# Designing a minibinder against a GntR family regulator

The chemical problem at this site is to cover greasy side chains without stranding the charged ones beside them. The target, a GntR family transcriptional regulator from Actinomycetes (possibly just one domain), presents a largely helical surface on which leucines and aromatic rings lie among arginines. The binder is a 77-residue minibinder. All structures here, and all verdicts on binding, are computed rather than measured.

Target sequence: MRAARFEVMAELEGMAARLCARRIERESIERLEDTLRACERYATAGDADGYYYANADFHGVVSEACGNEYLRQQAHALKRALQPYRRLQLRVPDRMRRSLAEHRAIADAIVAGDAEAAENAARDHVLVQVKEFSQLVRTWRHLTDSARDAG

Starting binder: ESAWQRAAKKLVAFLNAAAGNGKGYSKDELIEIIEFQRESYRQKLADAIRDGDEEGISNFRDYVKHGDVSIAWVRSQ

Here is the predicted structure of the unmutated complex.
Amino acid sequence: MRAARFEVMAELEGMAARLCARRIERESIERLEDTLRACERYATAGDADGYYYANADFHGVVSEACGNEYLRQQAHALKRALQPYRRLQLRVPDRMRRSLAEHRAIADAIVAGDAEAAENAARDHVLVQVKEFSQLVRTWRHLTDSARDAG
Amino acid sequence: ESAWQRAAKKLVAFLNAAAGNGKGYSKDELIEIIEFQRESYRQKLADAIRDGDEEGISNFRDYVKHGDVSIAWVRSQ
């Protein structure tokens, strides 16, 4: 089930952010901030496609700076398998703005070295995507079934 | 008002509540969201047809229909 894969991804992204907060060096902090500025530019412009790629760059810096190559590889594999569903989230108008705020919370925790806050922020960021997508799919199916049965 | 028209209205009401801003979405935004998910179901329908998955064909056809009716309803508002 797709929801189960998102739950695992949430834990992997949380772990990556926790390790990143403990391990990130100044050079990578600058890169992280650069990706966040790009996210902000695309969100301000209403450019969901540009935002999607800037978002991927942000998470790439976190994943790389976490210092665990096995974790990075597992997270990358899950991201690729789930990519069409993650892309759906960013086409919802307010989701891009909320995503940017969530990225700021993750980055702030990482820069502060607050590993627990970084983990919680990253996990919750992914879980919002799972919840919103699951609710849409479930509602669509339920309403379709009700219309079919009534007819 | 058909059962499918009622389903379309309820889907749109769900989306507007999910916006989280108290205002909902514009017409163009609703169409973009619905079209994106309808295209996902259209792809799944094509896969079900290729695989001979009779239950999948029936379900995904109706999910696509729901998307079509919802888009038409939004455009008529």

Each trial makes one or more replacements in the template, meaning the best binder so far, and is compared with it.

## Trial 1: W4Q, I33R, F36Y

With W4Q, I33R and F36Y, computed binding goes down sharply. In the template, W4 of helix 1 lies against the target's T144, A147 and R148. In helix 2, I33 grazes target V92 and F36 rests on target L88. All three replacements add polarity, which may weaken this packing, but the variant has no reliable pose to inspect.

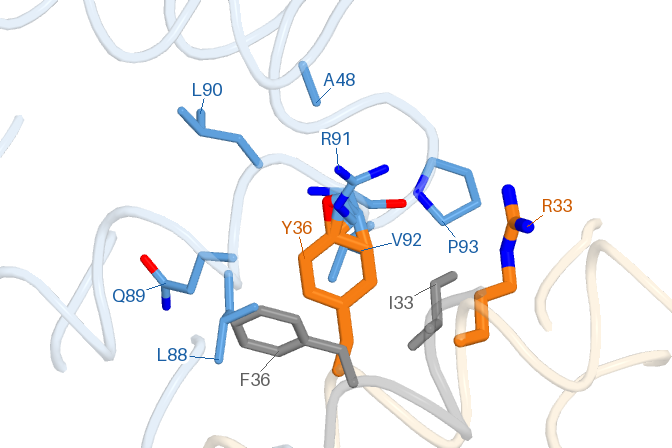
F36Y and I33R near target L88, R91 and V92, with old side chains gray, new ones orange and target residues blue. Here and below, any dashes link polar atoms that lie close in one sampled model; the description keeps to bonds found in a majority of the models.

## Trial 2: K10R, Q37F, Y63Q

Together, K10R, Q37F and Y63Q make a poorer predicted binder. R10 keeps the lysine's contact with target L143, and F37 in helix 2 extends from target W140 to F133, L136 and V137. In helix 3, Q63 still meets target T144 but loses the tyrosine's packing on R141 and backbone hydrogen bond to W140. Those losses may outweigh the new nonpolar contact.

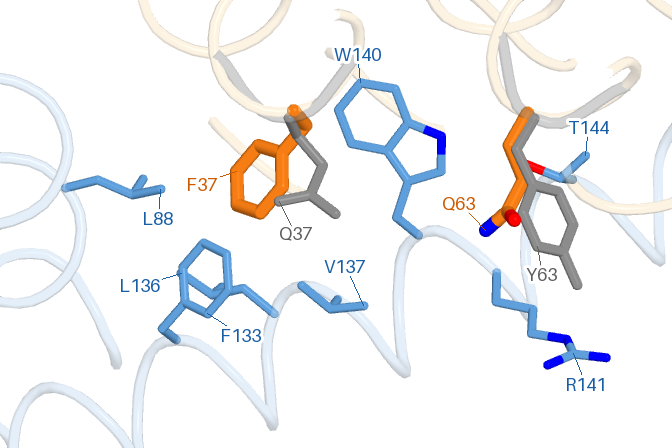
Q37F and Y63Q beside target F133, L136, W140 and T144.

## Trial 3: Y25F

Y25F is predicted to be harmless. This loop residue leaves the target's V92 and P93 and only brushes L88 and R91, so the tyrosine's hydroxyl and packing seem to matter little in this template, which is kept.

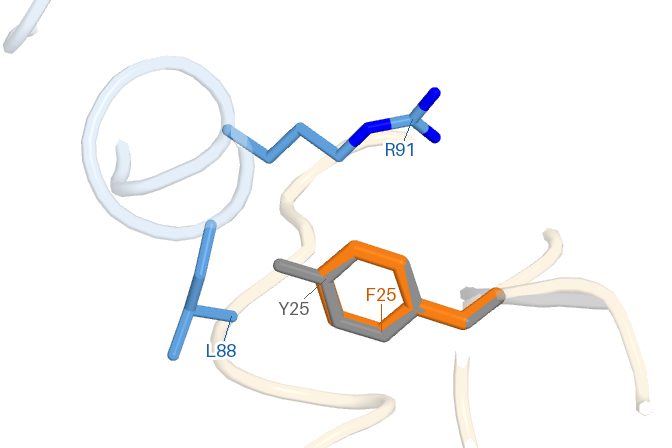
Y25F with target L88 and R91.

## Trial 4: N21K, E32D, K44P

N21K, E32D and K44P leave computed binding about level. The shorter D32 gives up a salt bridge to target R91, suggesting that this pairing is dispensable. Loop position 21 loses a faint touch on target D94, and position 44 has no steady partner either way. The template stays.

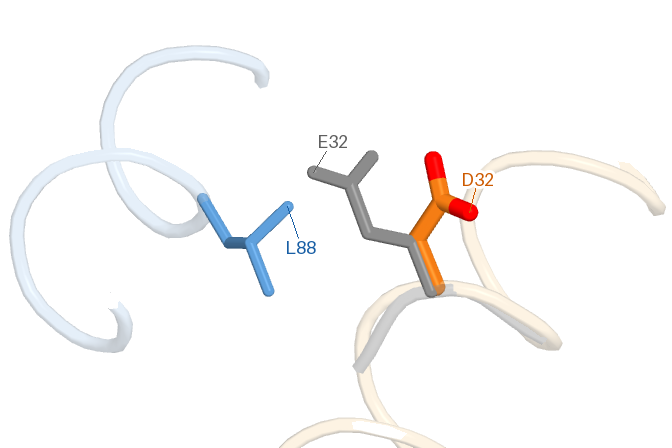
E32D next to target L88.

## Trial 5: A7Y, F14L, L15Y

The combination A7Y, F14L and L15Y scores far below the template. Along helix 1, A7 normally sits on target L143, F14 spans Q135, L136 and T139, and L15 skims L136. Crowding by the tyrosines or loss of the F14 ring could be responsible, but no dependable pose emerges to settle it.

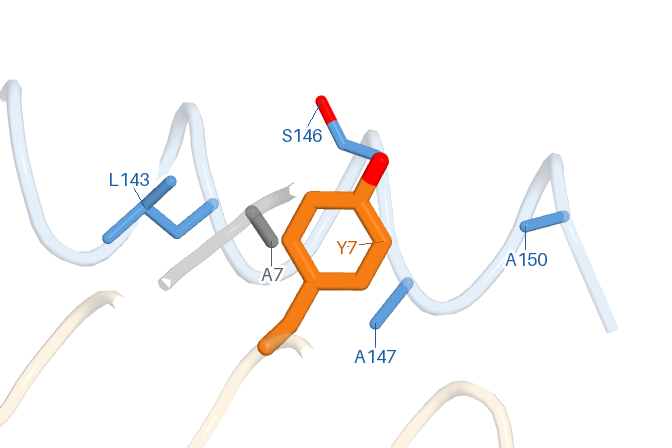
A7Y near target L143, S146 and A147.

## Trial 6: A19Y

A19Y is expected to have little effect on affinity. The alanine's backbone hydrogen bond to target R98 gives way to tyrosine packing on V92 and E132, with a hydrogen bond to the E132 backbone. Gains and losses may cancel, and the alanine is retained.

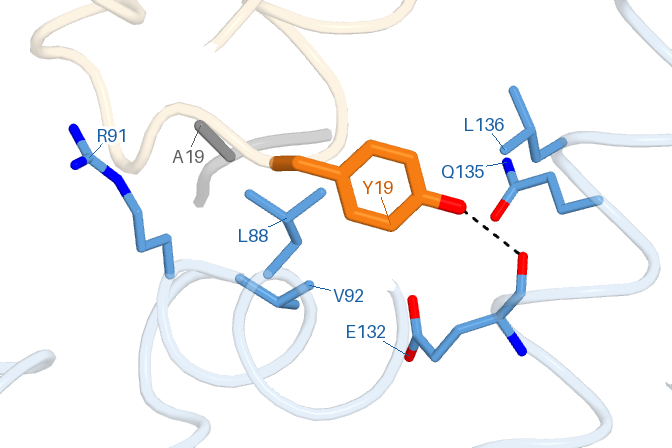
A19Y with target V92 and E132.

## Trial 7: E29L, K44E, H66L

E29L, K44E and H66L yield a better predicted binder. In helix 2, E29 scarcely reaches target P93, whereas L29 settles against L88 and R91, whose long aliphatic stem can suit a leucine. E44 forms a salt bridge with target R2, where the lysine has no steady partner. In helix 3, L66 keeps the histidine's packing on target W140 and L143 but drops its hydrogen bond to T144. The binder's Y25 also gains a hydrogen bond to target Q89.

No single replacement can take the credit, and all three enter the template.

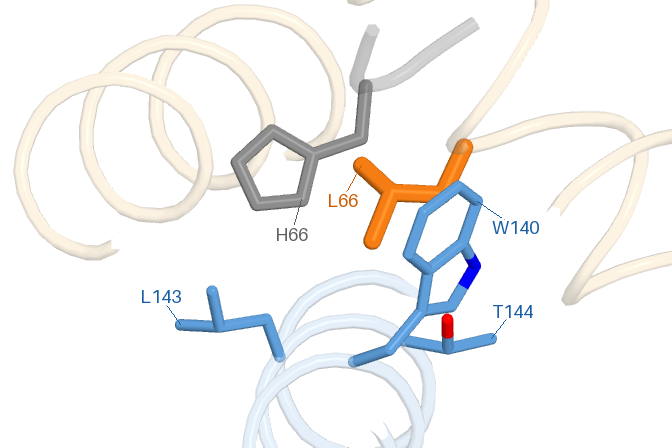
H66L against target W140, L143 and T144.

## Trial 8: L11E, L29F, E44N

L11E, L29F and E44N are predicted to be very harmful as a set. The template's L11 lies on target W140 and L143, where a carboxylate would probably be costly to bury. The other replacements enlarge the side chain on target L88 and remove the charge that pairs with R2. The variant cannot be placed confidently, so the cause remains open.

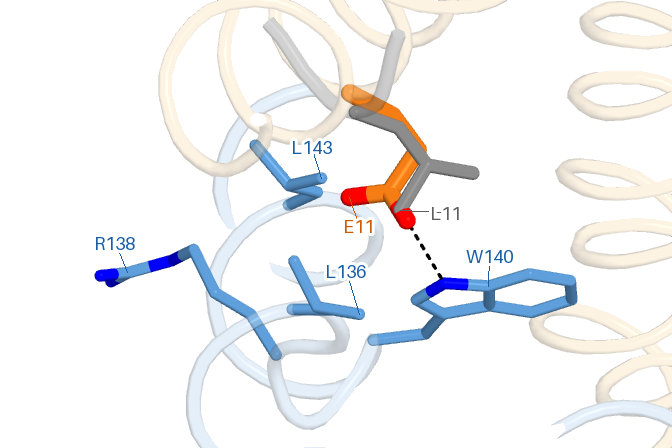
L11E near target L136, W140 and L143.

## Trial 9: F14R, A19K, L29M

Computed binding goes down with F14R, A19K and L29M. R14 retains only target T139, losing the ring's contacts with Q135 and L136. M29 holds target R91 but leaves L88, and K19 finds no lasting partner. Thinner coverage of the target's leucines is a plausible explanation.

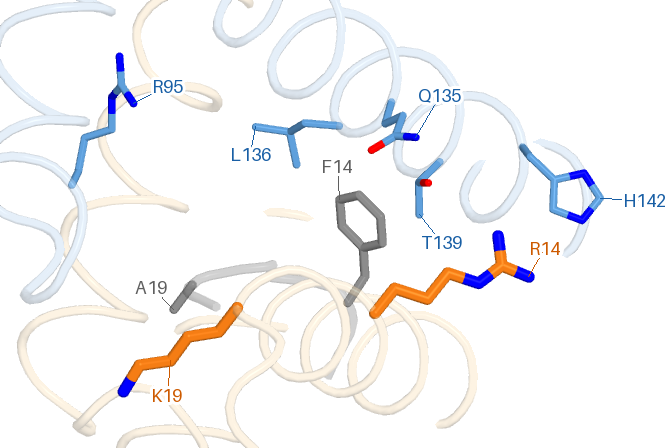
F14R and A19K near target R95, Q135, L136 and T139.

## Trial 10: A18Q, I34L, Y41F

A variant carrying A18Q, I34L and Y41F scores about level with the template. L34 and F41 in helix 2 both preserve packing on target W140, as conservative replacements might. Q18 exchanges a slight touch on target R95 for a hydrogen bond to the E132 backbone, with no evident net gain. None is carried forward.

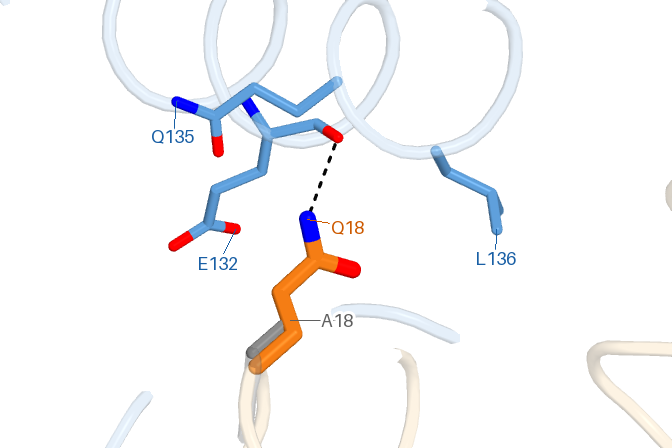
A18Q beside target E132, Q135 and L136.

## Trial 11: Q37M

Q37M is expected to enhance affinity greatly. The glutamine packs only against target W140, while methionine also reaches F133 and L136. A flexible nonpolar chain probably fits this greasy patch better than an amide that needs hydrogen-bond partners. The binder's A19 also gains a backbone hydrogen bond to target R95.

Phenylalanine reaches the same patch in trial 2, where either its rigidity or the accompanying replacements could explain the drop. M37 joins the template.

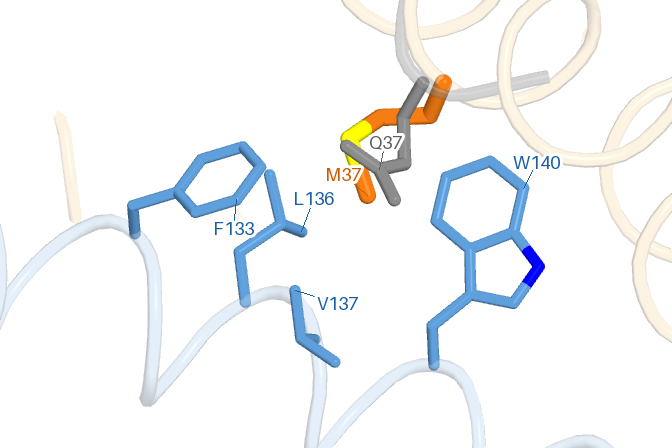
Q37M among target F133, L136, V137 and W140.

## Trial 12: A18P, Y63A, L66Y

A18P, Y63A and L66Y produce a much poorer predicted binder. Proline, which tends to disturb helices, loses the backbone hydrogen bond from position 18 to target R95. A63 keeps its backbone bond to target W140 but sheds the ring's packing on W140, R141 and T144. Y66 adds target L143 and T144, apparently too little to compensate. As in trial 2, removing Y63 accompanies a decline, though neither trial isolates it.

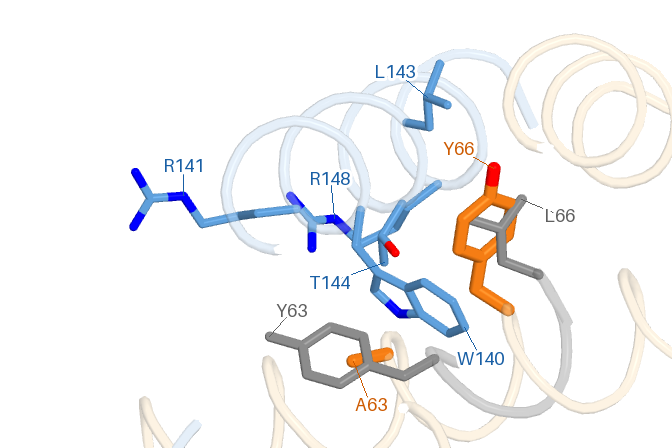
Y63A and L66Y near target W140, R141, L143 and T144.

## Trial 13: F36I

F36I is expected to reduce affinity. In the current template, F36 lies against the target's P84, Y85 and F133. Isoleucine keeps P84 and picks up L88 but loses both aromatic partners, suggesting that the site prefers a ring's reach and flat face to a branched chain.

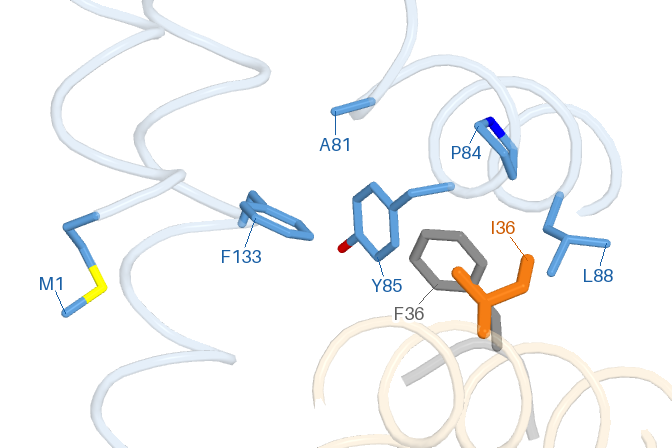
F36I with target P84, Y85, L88 and F133.

## Trial 14: Y41Q, E44L, L66E

After Y41Q, E44L and L66E, computed binding falls steeply. The template's Y41 and L66 both cover target W140, while E44 now just skirts target M1. Putting an amide and a charge beside the tryptophan is the likelier problem, although the variant yields no trustworthy pose.

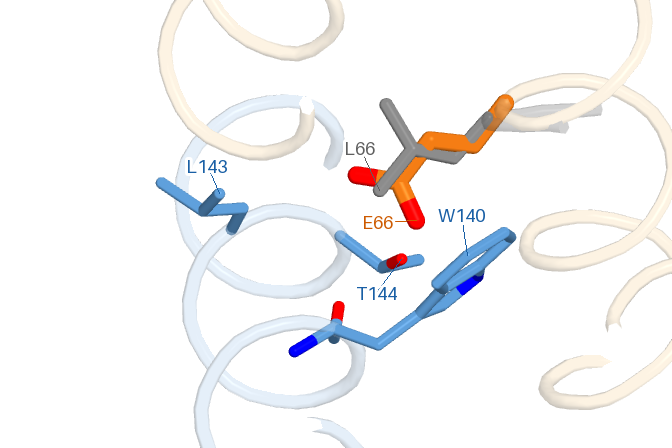
L66E near target W140, L143 and T144.

## Trial 15: A7M, L29F, I33F

The set A7M, L29F and I33F scores far below the template. M7 spreads from target L143 to S146 and A147, and F33 from target L88 to Y85 and L136, while F29 leaves L88 and keeps R91. Meanwhile, the binder's A18 and A19 lose their backbone hydrogen bonds to target R95. The added bulk may push the binder out of register.

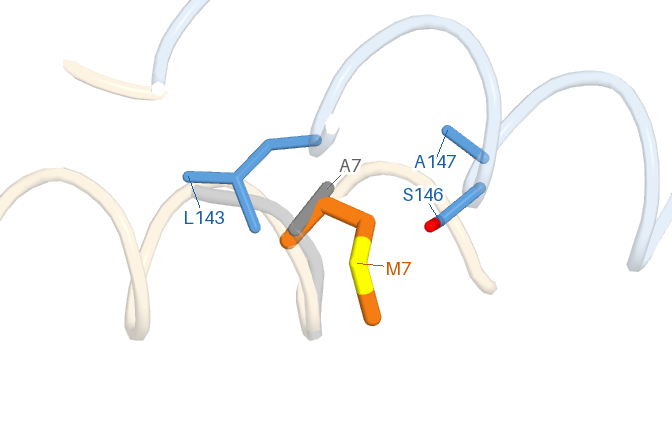
A7M beside target L143, S146 and A147.

## Trial 16: L11P, L29G, I33L

L11P, L29G and I33L are predicted to be strongly harmful together. P11 still meets target W140 and L143, and L33 still meets L88, but G29 abandons L88 and R91. The backbone bonds to target R95 vanish again. Proline and glycine both tend to destabilize helices, which may compound the lost packing.

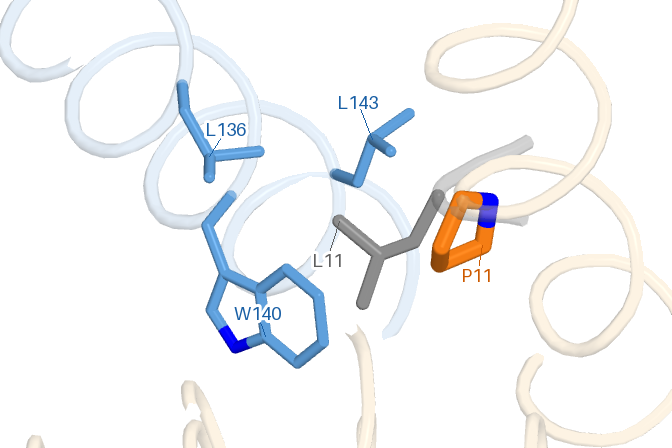
L11P with target L136, W140 and L143.

## Trial 17: Y25W

Y25W makes a far poorer predicted binder. Tryptophan keeps target V92 and gains L88, but loses the tyrosine's packing and hydrogen bond with Q89. The binder's A19 also lets go of target R95. Since phenylalanine is tolerated in trial 3, albeit before the Q89 bond appears, the larger ring may matter as much as the missing hydroxyl.

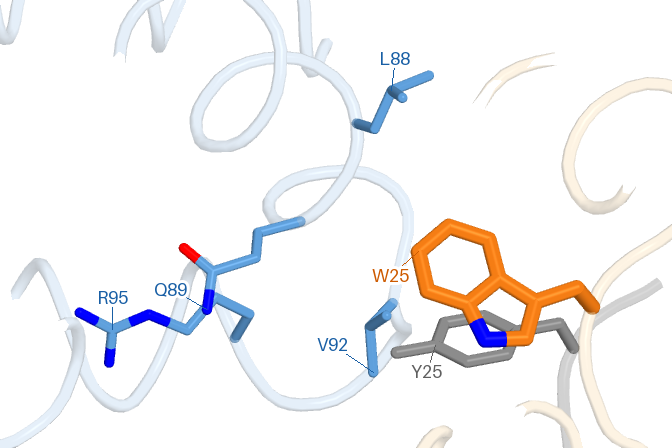
Y25W among target L88, Q89, V92 and R95.

## Trial 18: D62Q

D62Q is predicted to be harmless. This helix 3 residue still lies against target R148 but loses its salt bridge, while the binder's E44 regains one with target R2. The charge at 62 appears optional, and the template is unchanged.

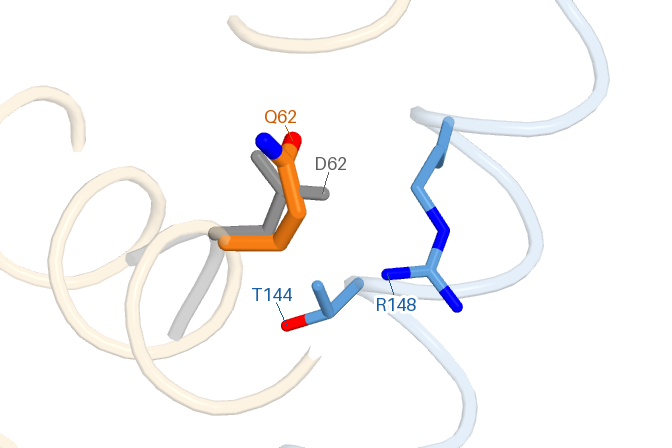
D62Q beside target T144 and R148.

## The final design

The best design comes from trial 11 and carries E29L, Q37M, K44E and H66L. It is a far better predicted binder than the start, with a confidently modelled interface.

Final binder: ESAWQRAAKKLVAFLNAAAGNGKGYSKDLLIEIIEFMRESYRQELADAIRDGDEEGISNFRDYVKLGDVSIAWVRSQ

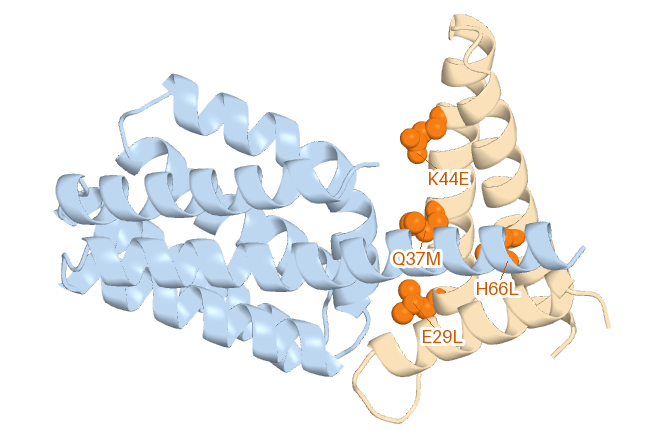
The whole final complex, with the target pale blue, the binder pale orange and side chains that differ from the start as orange spheres.

## What this target wants

The predictions favor nonpolar cover around the target's W140, supplied by binder L11, I34, M37, Y41, Y63 and L66. Single replacements give the clearest guidance: methionine at 37 for target F133 and L136, phenylalanine at 36 for Y85 and F133, and tyrosine rather than tryptophan at 25 for Q89 and V92. Grouped replacements suggest, less firmly, keeping aromatic rings at binder positions 4, 14 and 63, alanine at 7, and medium aliphatic chains at 29 and 33 against target L88.

The salt bridges from binder E32 and D62 look expendable, and extra contacts alone do not assure better computed binding. The predictions argue for avoiding charges against W140, proline or glycine in the interface helices, and added bulk that costs the binder its backbone bonds to target R95.